Fitting an antibody to an acyl carrier protein

The surface this binder covers is a stretch of helices and loops on an acyl carrier protein from an unclassified Brevundimonas, where a phenylalanine and several leucines lie among acidic side chains. The binder is an antibody Fv, with heavy (HC) and light (LC) variable domains. Every structure and binding outcome here is a computed prediction, with no affinity measurement behind it.

Target sequence: MSENPAERSLSLVTKVIASEFGVDASQITPATVAGDILGWDSFSHGSVILELENEIGTILPLERTLELQTVGELAQLIEEFLN

Starting binder: VH: EVQLVESGGGLIQPGGSLRLSCAASGLTNSRAAMSWVRQAPGKGLEWVSVIFVQGFTFYADSVKGRFTISRDNSKNTLYLQMNSLRAEDTAVYYCARYERAFDSWGQGTLVTVSS VL: DIQMTQSPSSLSASVGDRVTITCQASQDIGKNLNWYQQKPGKAPKLLIYDATRLQTGVPSRFSGSGSGTDFTFTISSLQPEDIATYYCQQTEQFPVTFGQGTRLEIK

Predicted complex (target, then binder):
Amino acid sequence: MSENPAERSLSLVTKVIASEFGVDASQITPATVAGDILGWDSFSHGSVILELENEIGTILPLERTLELQTVGELAQLIEEFLN
Amino acid sequence: EVQLVESGGGLIQPGGSLRLSCAASGLTNSRAAMSWVRQAPGKGLEWVSVIFVQGFTFYADSVKGRFTISRDNSKNTLYLQMNSLRAEDTAVYYCARYERAFDSWGQGTLVTVSS
Amino acid sequence: DIQMTQSPSSLSASVGDRVTITCQASQDIGKNLNWYQQKPGKAPKLLIYDATRLQTGVPSRFSGSGSGTDFTFTISSLQPEDIATYYCQQTEQFPVTFGQGTRLEIK
């Protein structure tokens, strides 16, 4: 049985963040903020978004993602763009 | 090894325009964000602008609406179009590549805005 | 905008001394703080990223510590070639901002 859209979004975002910053995916929760992840700054945020775009095959609104504070909020935004 | 070389600096009157270029070589990945950082004579560093590989840009408030950053990924070249120049824009302009920080810098090009 | 305040603005020390420079952010930036060295007439050079991580090729006498709003840069044993101006920089949010710099001289 496939994950529902919310579970898929969170799983995808978690995977990308874990890979980008070299951290264990189990350390990432919906409440995680960029400050909890070493190396996640305003510049590397763009890299996260680029990798998410590659994974889902569509362009994401980078400006909106900069307004978000948590992994959960990012996953919720990504959910809007899943097929 | 990454090398960045700025060009296009010079003397210009207030209200004038100037276009800076930054030629990049030795880049194995062209996905890094590129920035302009300036330094007025005898002063500290001031970030000016960034462009991401996707084309998104951000600017310091002091240059917003007057400066435009752009990149030509096929030529590995970064540009800064500077319009409506003011005396306070006088500075050495560096281009810089961002990996985990500004890890590569050019030598800088001097822009002097004076009557 | 996040303001970065360095202390001191300048200092003079002897070869072999331990040198400490501080940087304070106007709001919490986590560990999104970098340190640069700039020698006269040269471009800045990255020394430390993510508050504590030493850039490749940088001597181990350089170190950084801190998180949140208070950060420290240390040269454990000052060498003659360390004459430079040092800058901290936050990258937590745009516009990214530098400290005003600390000019280091050898007595």
């Amino acid at each position: 049985m496939s994950e529902n859209p919310a579970e898929r979004s969170l799983s995808l975002v978690t995977k990308v963040i874990a890979s980008e910053f070299g951290v264990d995916a189990s350390q990432i929760t919906p409440a995680t903020v960029a400050g909890d992840i070493l190396g996640w700054d305003s510049f590397s945020h763009g890299s996260v978004i680029l990798e998410l775009e590659n994974e889902i095959g569509t362009i994401l609104p980078l400006e909106r993602t900069l307004e978000l504070q948590t992994v959960g909020e990012l996953a919720q935004l990504i959910e809007e763009f899943l097929n | 090894e990454v090398q960045l070389v700025e060009s296009g600096g010079g003397l210009i009157q207030p209200g004038g325009s100037l276009r800076l270029s930054c030629a990049a070589s030795g880049l194995t990945n062209s996905r890094a964000a590129m920035s302009w950082v300036r330094q007025a004579p005898g002063k500290g560093l001031e970030w000016v602008s960034v462009i991401f590989v996707q084309g998104f840009t951000f600017y310091a408030d002091s240059v917003k609406g007057r400066f435009t950053i752009s990149r030509d990924n096929s030529k590995n070249t970064l540009y800064l179009q500077m319009n409506s120049l003011r005396a306070e824009d006088t500075a050495v302009y560096y281009c810089a590549r961002y990996e985990r920080a500004f890890d590569s810098w050019g030598q800088g090009t001097l822009v002097t805005v004076s009557s | 905008d996040i303001q970065m305040t360095q202390s001191p603005s300048s200092l003079s020390a002897s070869v072999g001394d331990r040198v400490t420079i501080t940087c304070q952010a106007s709001q919490d930036i986590g560990k999104n703080l970098n340190w640069y060295q700039q020698k006269p007439g040269k471009a800045p050079k990255l020394l430390i990223y993510d508050a504590t991580r030493l850039q490749t090729g940088v001597p181990s006498r350089f170190s950084g510590s801190g998180s949140g709003t208070d950060f420290t840069f240390t040269i454990s044993s000052l060498q003659p070639e360390d004459i430079a101006t040092y800058y901290c920089q936050q990258t937590e949010q745009f516009p990214v901002t530098f400290g005003q710099g600390t000019r280091l001289e050898i007595k």

Numbering is sequential along each chain, rather than by an antibody scheme. Binder residues carry HC or LC; residues without a prefix are the target's. At the start, both chains surround Phe43, while HC Tyr98 and LC Thr91 hydrogen-bond to Asp41. CDR-H2 reaches toward Leu50, Leu62 and Leu66, and CDR-L1 and CDR-L2 meet Leu38. Each variant is built on, and compared with, the best design so far.

Problem. Suppose HC A101G is present. Is the antibody predicted to become a poorer binder?

Solution. No, a better one. This CDR-H3 position makes no steady contact with the target as alanine or glycine, so contacts do not explain the gain. Glycine permits more backbone conformations, which may help the loop settle. The mutation is carried forward.

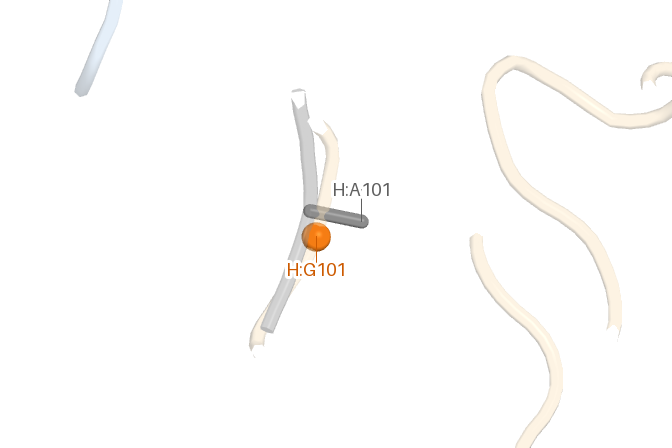
HC A101G, with no target residue near enough to draw; close-ups show old side chains in gray, new ones in orange and target residues in blue. Each close-up shows one of several predicted models, with close polar atoms joined by dashes; the description keeps to bonds found in a majority of the models.

Problem. Would the LC Q55H variant be expected to bind less well than the best design so far?

Solution. No, about as well. Neither glutamine nor histidine at this CDR-L2 position steadily touches the target, which probably explains the indifference. LC Gln55 stays.

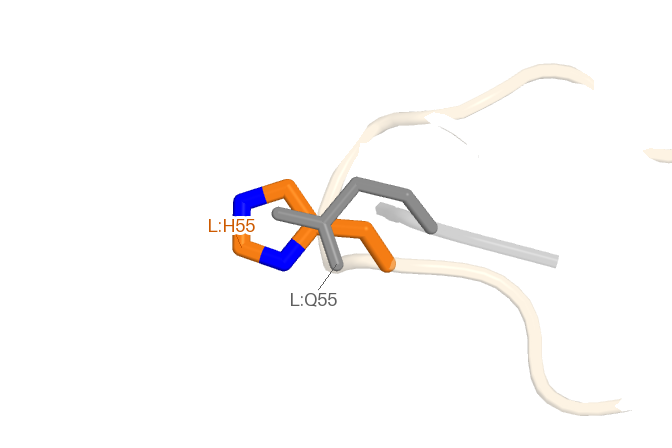
LC Q55H, with no target residue close enough to be drawn.

Problem. Could HC F52R with LC F94T give a tighter predicted hold?

Solution. No, a far looser one, and the complex can no longer be modelled with confidence. HC Phe52 in CDR-H2 lies against Phe43 and Gly46, and LC Phe94 in CDR-L3 against Ser42 and Phe43. Trading these rings for a charged side chain and a small polar one plausibly dismantles the pocket around Phe43, though their shares cannot be separated. Both phenylalanines stay.

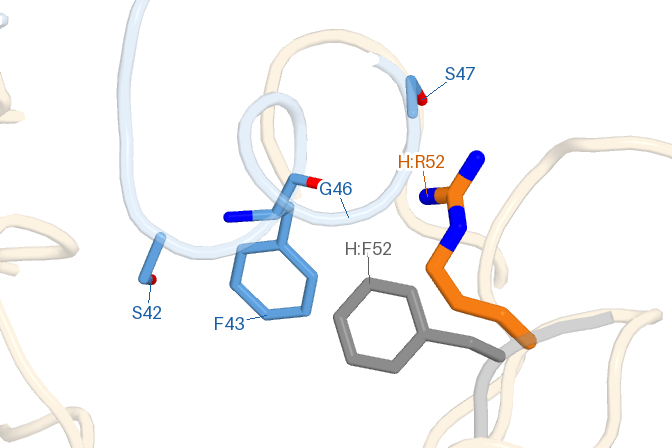
HC F52R laid onto the earlier design's pose, with target Ser42, Phe43, Gly46 and Ser47.

Problem. Is HC S35I/Y98M a predicted upgrade?

Solution. No, it is a downgrade. In CDR-H1, isoleucine presses against Phe43 where serine only grazes it, and HC Ala33 also gains contact with that ring. In CDR-H3, methionine keeps tyrosine's contact with Phe43 but loses its hydrogen bond to Asp41. Extra nonpolar contact may not repay that loss, although neither mutation is tested alone. The pair is dropped.

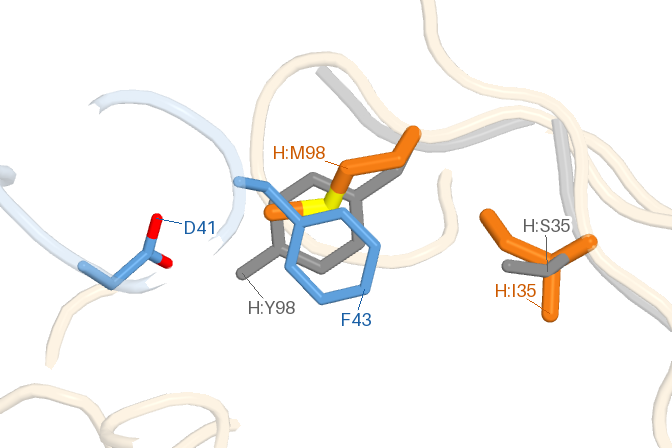
HC S35I/Y98M with target Asp41 and Phe43.

Problem. State how LC T91R alters the modelled interaction with the target.

Solution. The interaction is greatly diminished, and no reliable pose emerges. This CDR-L3 threonine hydrogen-bonds to Asp41, nestles against Asp41 and Phe43, and bonds to Ser42 through its backbone. Arginine might seem a natural partner for aspartate, but it is probably too long for so snug a position. Threonine stays.

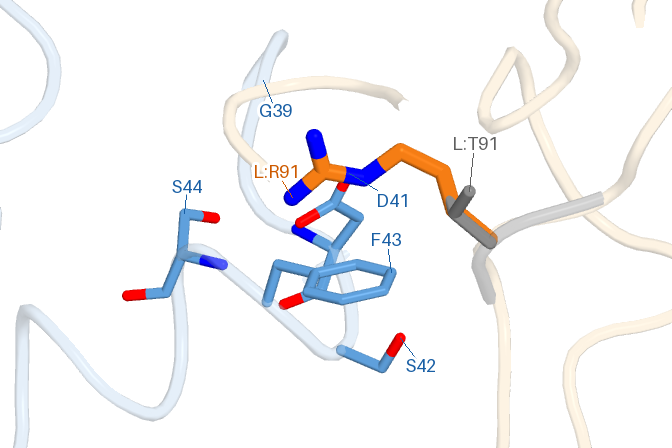
LC T91R laid onto the earlier design's pose, with target Gly39, Asp41, Ser42, Phe43 and Ser44.

Problem. Frankly, is HC Y98R bad news for predicted binding?

Solution. Yes, binding suffers badly. Tyrosine's contacts with Asp41 and Phe43 disappear and the pose shifts: arginine forms salt bridges with Glu63 and Glu67, while HC Phe56 picks up Leu66. Salt bridges elsewhere seem a poor exchange for a side chain that serves both Asp41 and Phe43. The mutation is discarded.

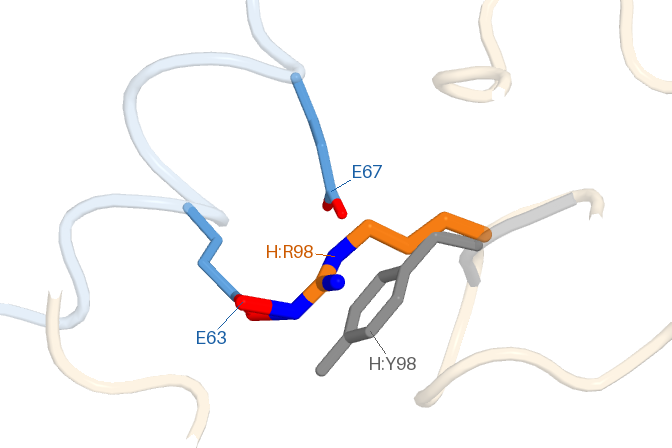
HC Y98R with target Glu63 and Glu67, the old binder laid onto the new pose.

Problem. Suppose we make LC Q93S. Does predicted binding become poorer?

Solution. No, it is about as good as before. Glutamine and serine both merely brush Ser42 from CDR-L3, so shortening the side chain apparently gives up little. The best design so far stands.

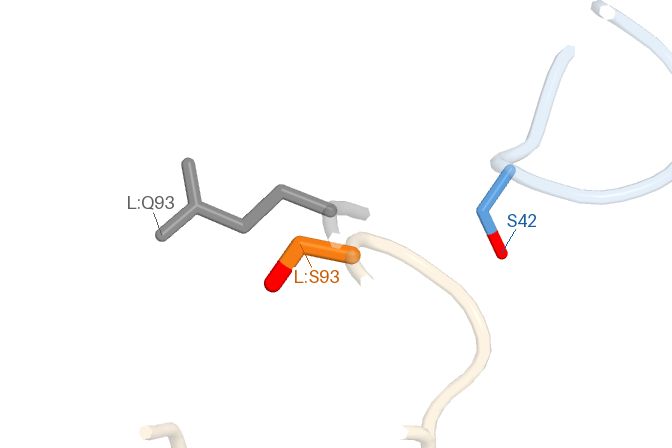
LC Q93S with target Ser42.

Problem. Would HC F58I/Y98L with LC F94S be expected to bind less well?

Solution. Yes, far less well, and in a different pose. HC 58 in CDR-H2 moves from Leu66 to Ser42 and Phe43. HC Leu98 touches Phe43 but cannot bond to Asp41. LC Ser94 gives up Ser42 and Phe43 for a backbone hydrogen bond to Asp41. Removing three aromatic rings together probably leaves too little shape to preserve the fit. None of these mutations is kept.

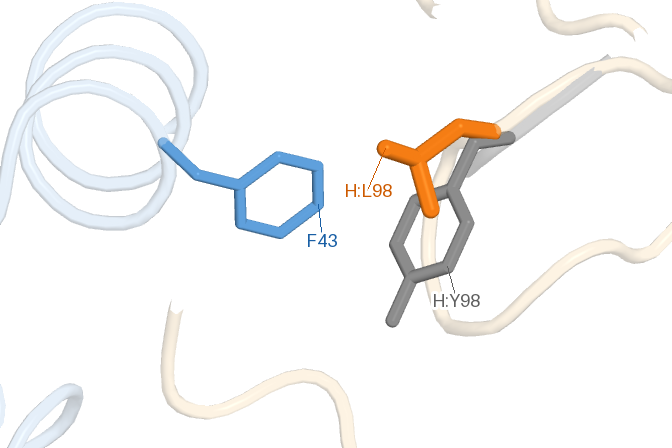
HC Y98L with target Phe43, the old binder laid onto the new pose.

Problem. Could HC Q54M/F56Q with LC N32K tighten the modelled hold?

Solution. No, it loosens. In CDR-H2, HC Met54 keeps Leu50 but loses glutamine's hydrogen bond to the Gly46 backbone, and HC Gln56 keeps Leu62 but lets go of Glu63. In CDR-L1, lysine preserves asparagine's bond to the Trp40 backbone and contact with Asp41, and also leans on Trp40. Other binder residues gain contacts with Leu62, Glu63 and Leu66. These mixed changes reveal no single cause, and the variant is set aside.

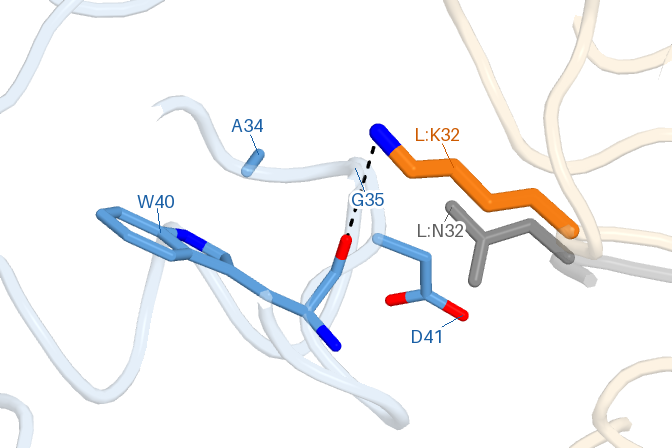
LC N32K with target Ala34, Gly35, Trp40 and Asp41.

Problem. Is HC F56I an upgrade in predicted binding?

Solution. No, it is a sideways move. Isoleucine retains phenylalanine's contact with Leu62 and loses the one with Glu63. This suggests that an aliphatic side chain can cover Leu62 adequately without a ring. HC Phe56 remains.

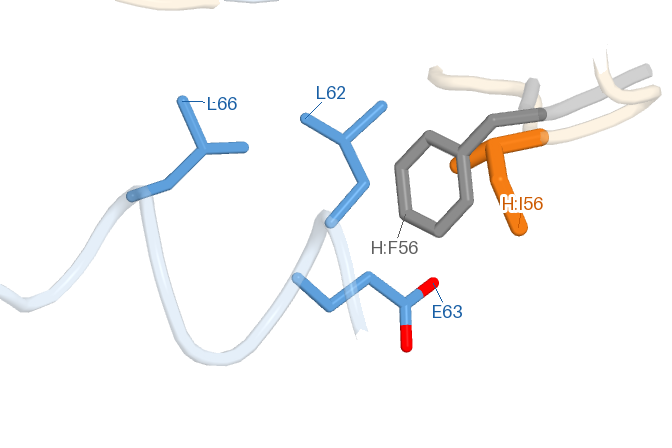
HC F56I with target Leu62, Glu63 and Leu66.

Problem. State how HC F52M/Y98F alters the predicted interaction.

Solution. The interaction is diminished, and the binder sits differently. HC 52 leaves Phe43 and Gly46 for Leu66, while HC 98 leaves Asp41 and Phe43 for Leu62 and Leu66. Phenylalanine lacks only tyrosine's hydroxyl, so it is tempting to see the bond to Asp41 as an anchor, but the simultaneous loss of the HC Phe52 ring could also be responsible. Both mutations are dropped.

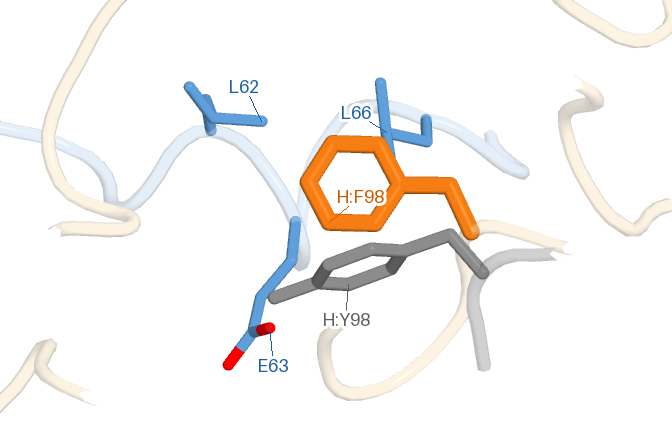
HC Y98F with target Leu62, Glu63 and Leu66, the old binder laid onto the new pose.

Problem. In plain terms, is LC D50K bad news for modelled binding?

Solution. Yes, binding suffers. The CDR-L2 aspartate rests against Leu38, whereas lysine touches Gly39 and forms a salt bridge with Asp41. Since Asp41 already has hydrogen-bond partners, another may add too little to offset losing Leu38 and shedding water from a charged group. Aspartate stays.

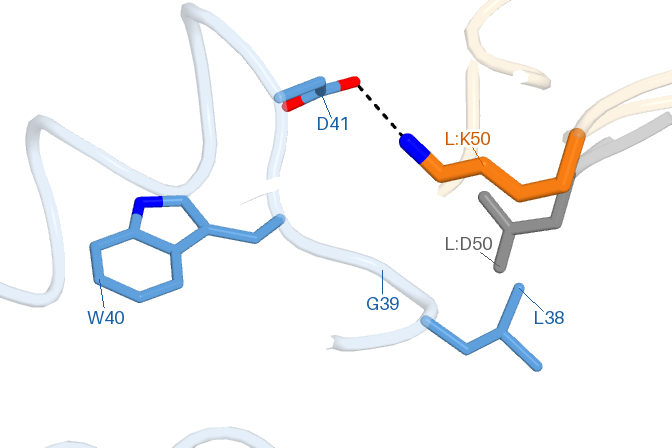
LC D50K with target Leu38, Gly39, Trp40 and Asp41.

Problem. Suppose HC Q54N/F58L and LC G30Y are present. Should we expect a poorer binder?

Solution. No, a better one is predicted. In CDR-L1, tyrosine reaches Gly35, where the binder's glycine makes no steady contact. HC Asn54 keeps Leu50 but loses the bond to the Gly46 backbone, and HC Leu58 only skims Leu66, which phenylalanine contacts fully. Meanwhile HC Ala33 gains Phe43 and HC Phe52 gains Leu62. Wider coverage and a resettled CDR-H2 may both help, but no mutation can claim the credit alone. All three are carried forward.

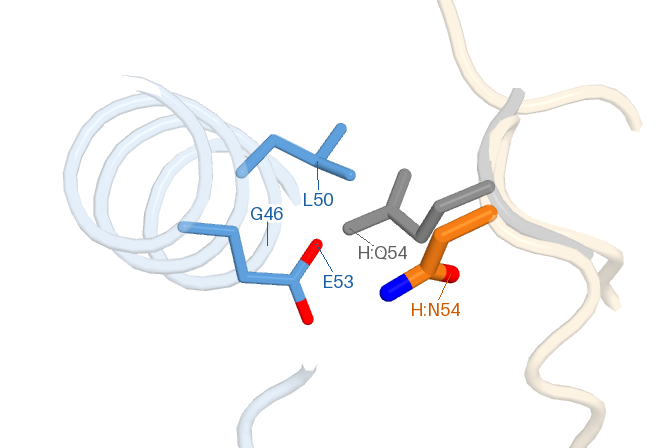
HC Q54N with target Gly46, Leu50 and Glu53.

Problem. Would HC F56H with LC E92N be predicted to bind less well?

Solution. No, it would bind better. Histidine keeps phenylalanine's contact with Leu62 and adds hydrogen bonds to Glu53 and the Leu60 backbone, while HC Leu58 takes over the contact with Glu63. LC 92 in CDR-L3 only grazes Ser42 either way, but asparagine removes a negative charge near an acidic target. Either change could outweigh what is lost: the HC Ala33 contact with Phe43 and the LC Asn32 bond to the Trp40 backbone. Both are kept.

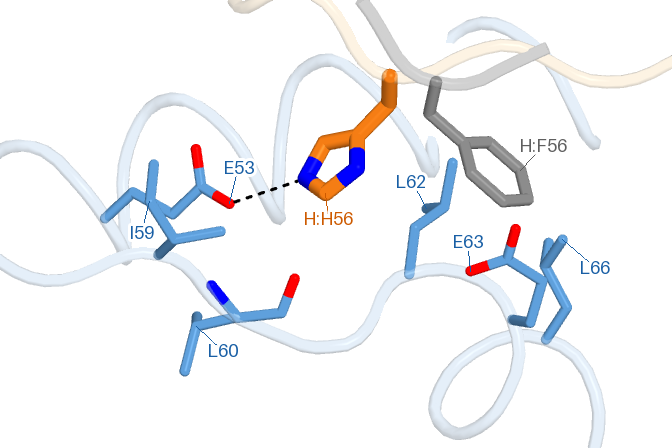
HC F56H with target Glu53, Ile59, Leu60, Leu62, Glu63 and Leu66.

Problem. Could HC H56V with LC N92S/Q93E give a tighter computed hold?

Solution. No, a looser one. Valine still touches Leu62 but makes neither of histidine's hydrogen bonds, although HC Ala33 regains Phe43. LC 92 and 93 remain marginal neighbors of Ser42, with glutamate returning a negative charge to their loop. The lost bonds and added charge are both plausible causes. The variant is dropped.

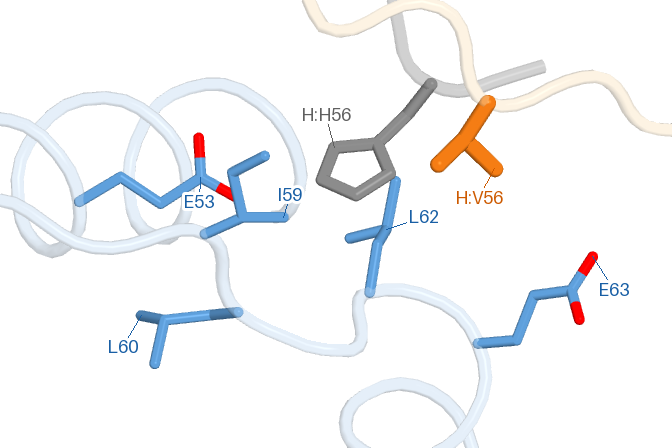
HC H56V with target Glu53, Ile59, Leu60, Leu62 and Glu63.

Problem. Is LC T91K a predicted upgrade?

Solution. No, it is a downgrade. Lysine keeps the backbone bonds to Ser42 and turns the hydrogen bond with Asp41 into a salt bridge, but loses Phe43. LC Tyr30 gains Val33, yet HC Tyr98 no longer packs against Asp41, LC Arg53 leaves Leu38, and LC Asp50 comes close to the like-charged Asp41. As with arginine, a long side chain seems to disrupt a site suited to threonine, which stays.

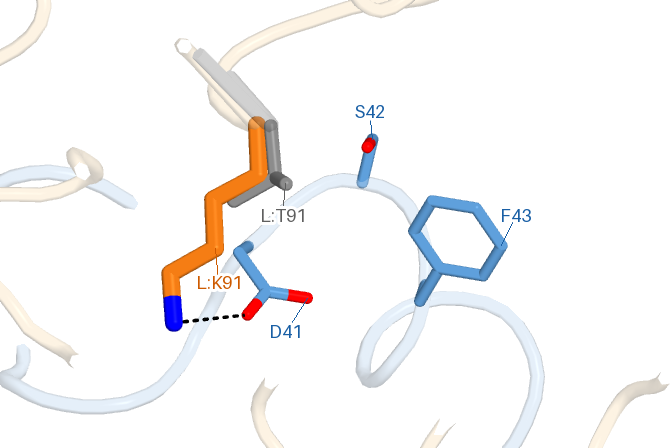
LC T91K with target Asp41, Ser42 and Phe43.

The best design overall combines HC Q54N/F56H/F58L/A101G with LC G30Y/E92N and is predicted to bind far better than the starting antibody.

Final binder: VH: EVQLVESGGGLIQPGGSLRLSCAASGLTNSRAAMSWVRQAPGKGLEWVSVIFVNGHTLYADSVKGRFTISRDNSKNTLYLQMNSLRAEDTAVYYCARYERGFDSWGQGTLVTVSS VL: DIQMTQSPSSLSASVGDRVTITCQASQDIYKNLNWYQQKPGKAPKLLIYDATRLQTGVPSRFSGSGSGTDFTFTISSLQPEDIATYYCQQTNQFPVTFGQGTRLEIK

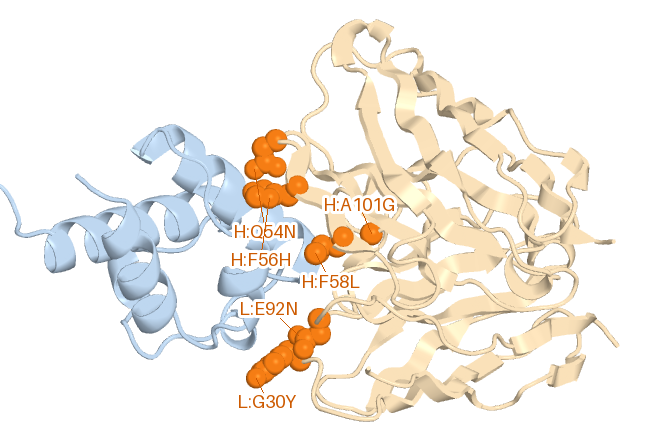
The whole final complex, with the target in pale blue, the binder in pale orange and side chains that differ from the start as orange spheres.

What does this target want? The predictions favor a largely aromatic pocket around Phe43, built from HC Phe52, Tyr98 and Phe102 and LC Phe94, with HC Val50 and LC Val96 alongside. At Asp41 they favor neutral hydrogen-bond donors that also touch Phe43: tyrosine at HC 98 and compact threonine at LC 91, whose backbone holds Ser42.

Around this core, the favored design covers Leu62 with HC His56, whose polar ring also bonds to Glu53 and the Leu60 backbone. HC Asn54 meets Leu50 and Glu53, HC Leu58 meets Glu63 and Leu66, and the original HC Arg31 pairs with Glu51. LC Tyr30 reaches Gly35, while LC Lys31, Asp50 and Arg53 surround Leu38. These outer choices are supported as a combination, whereas glycine at HC 101 improves predicted binding by itself.

The predictions argue against stripping rings from the pocket, and against chasing the target's acidic residues with long positive side chains at HC 98, LC 91 or LC 50. Even where such a mutation makes a salt bridge, it gives up close packing and is predicted to bind less well.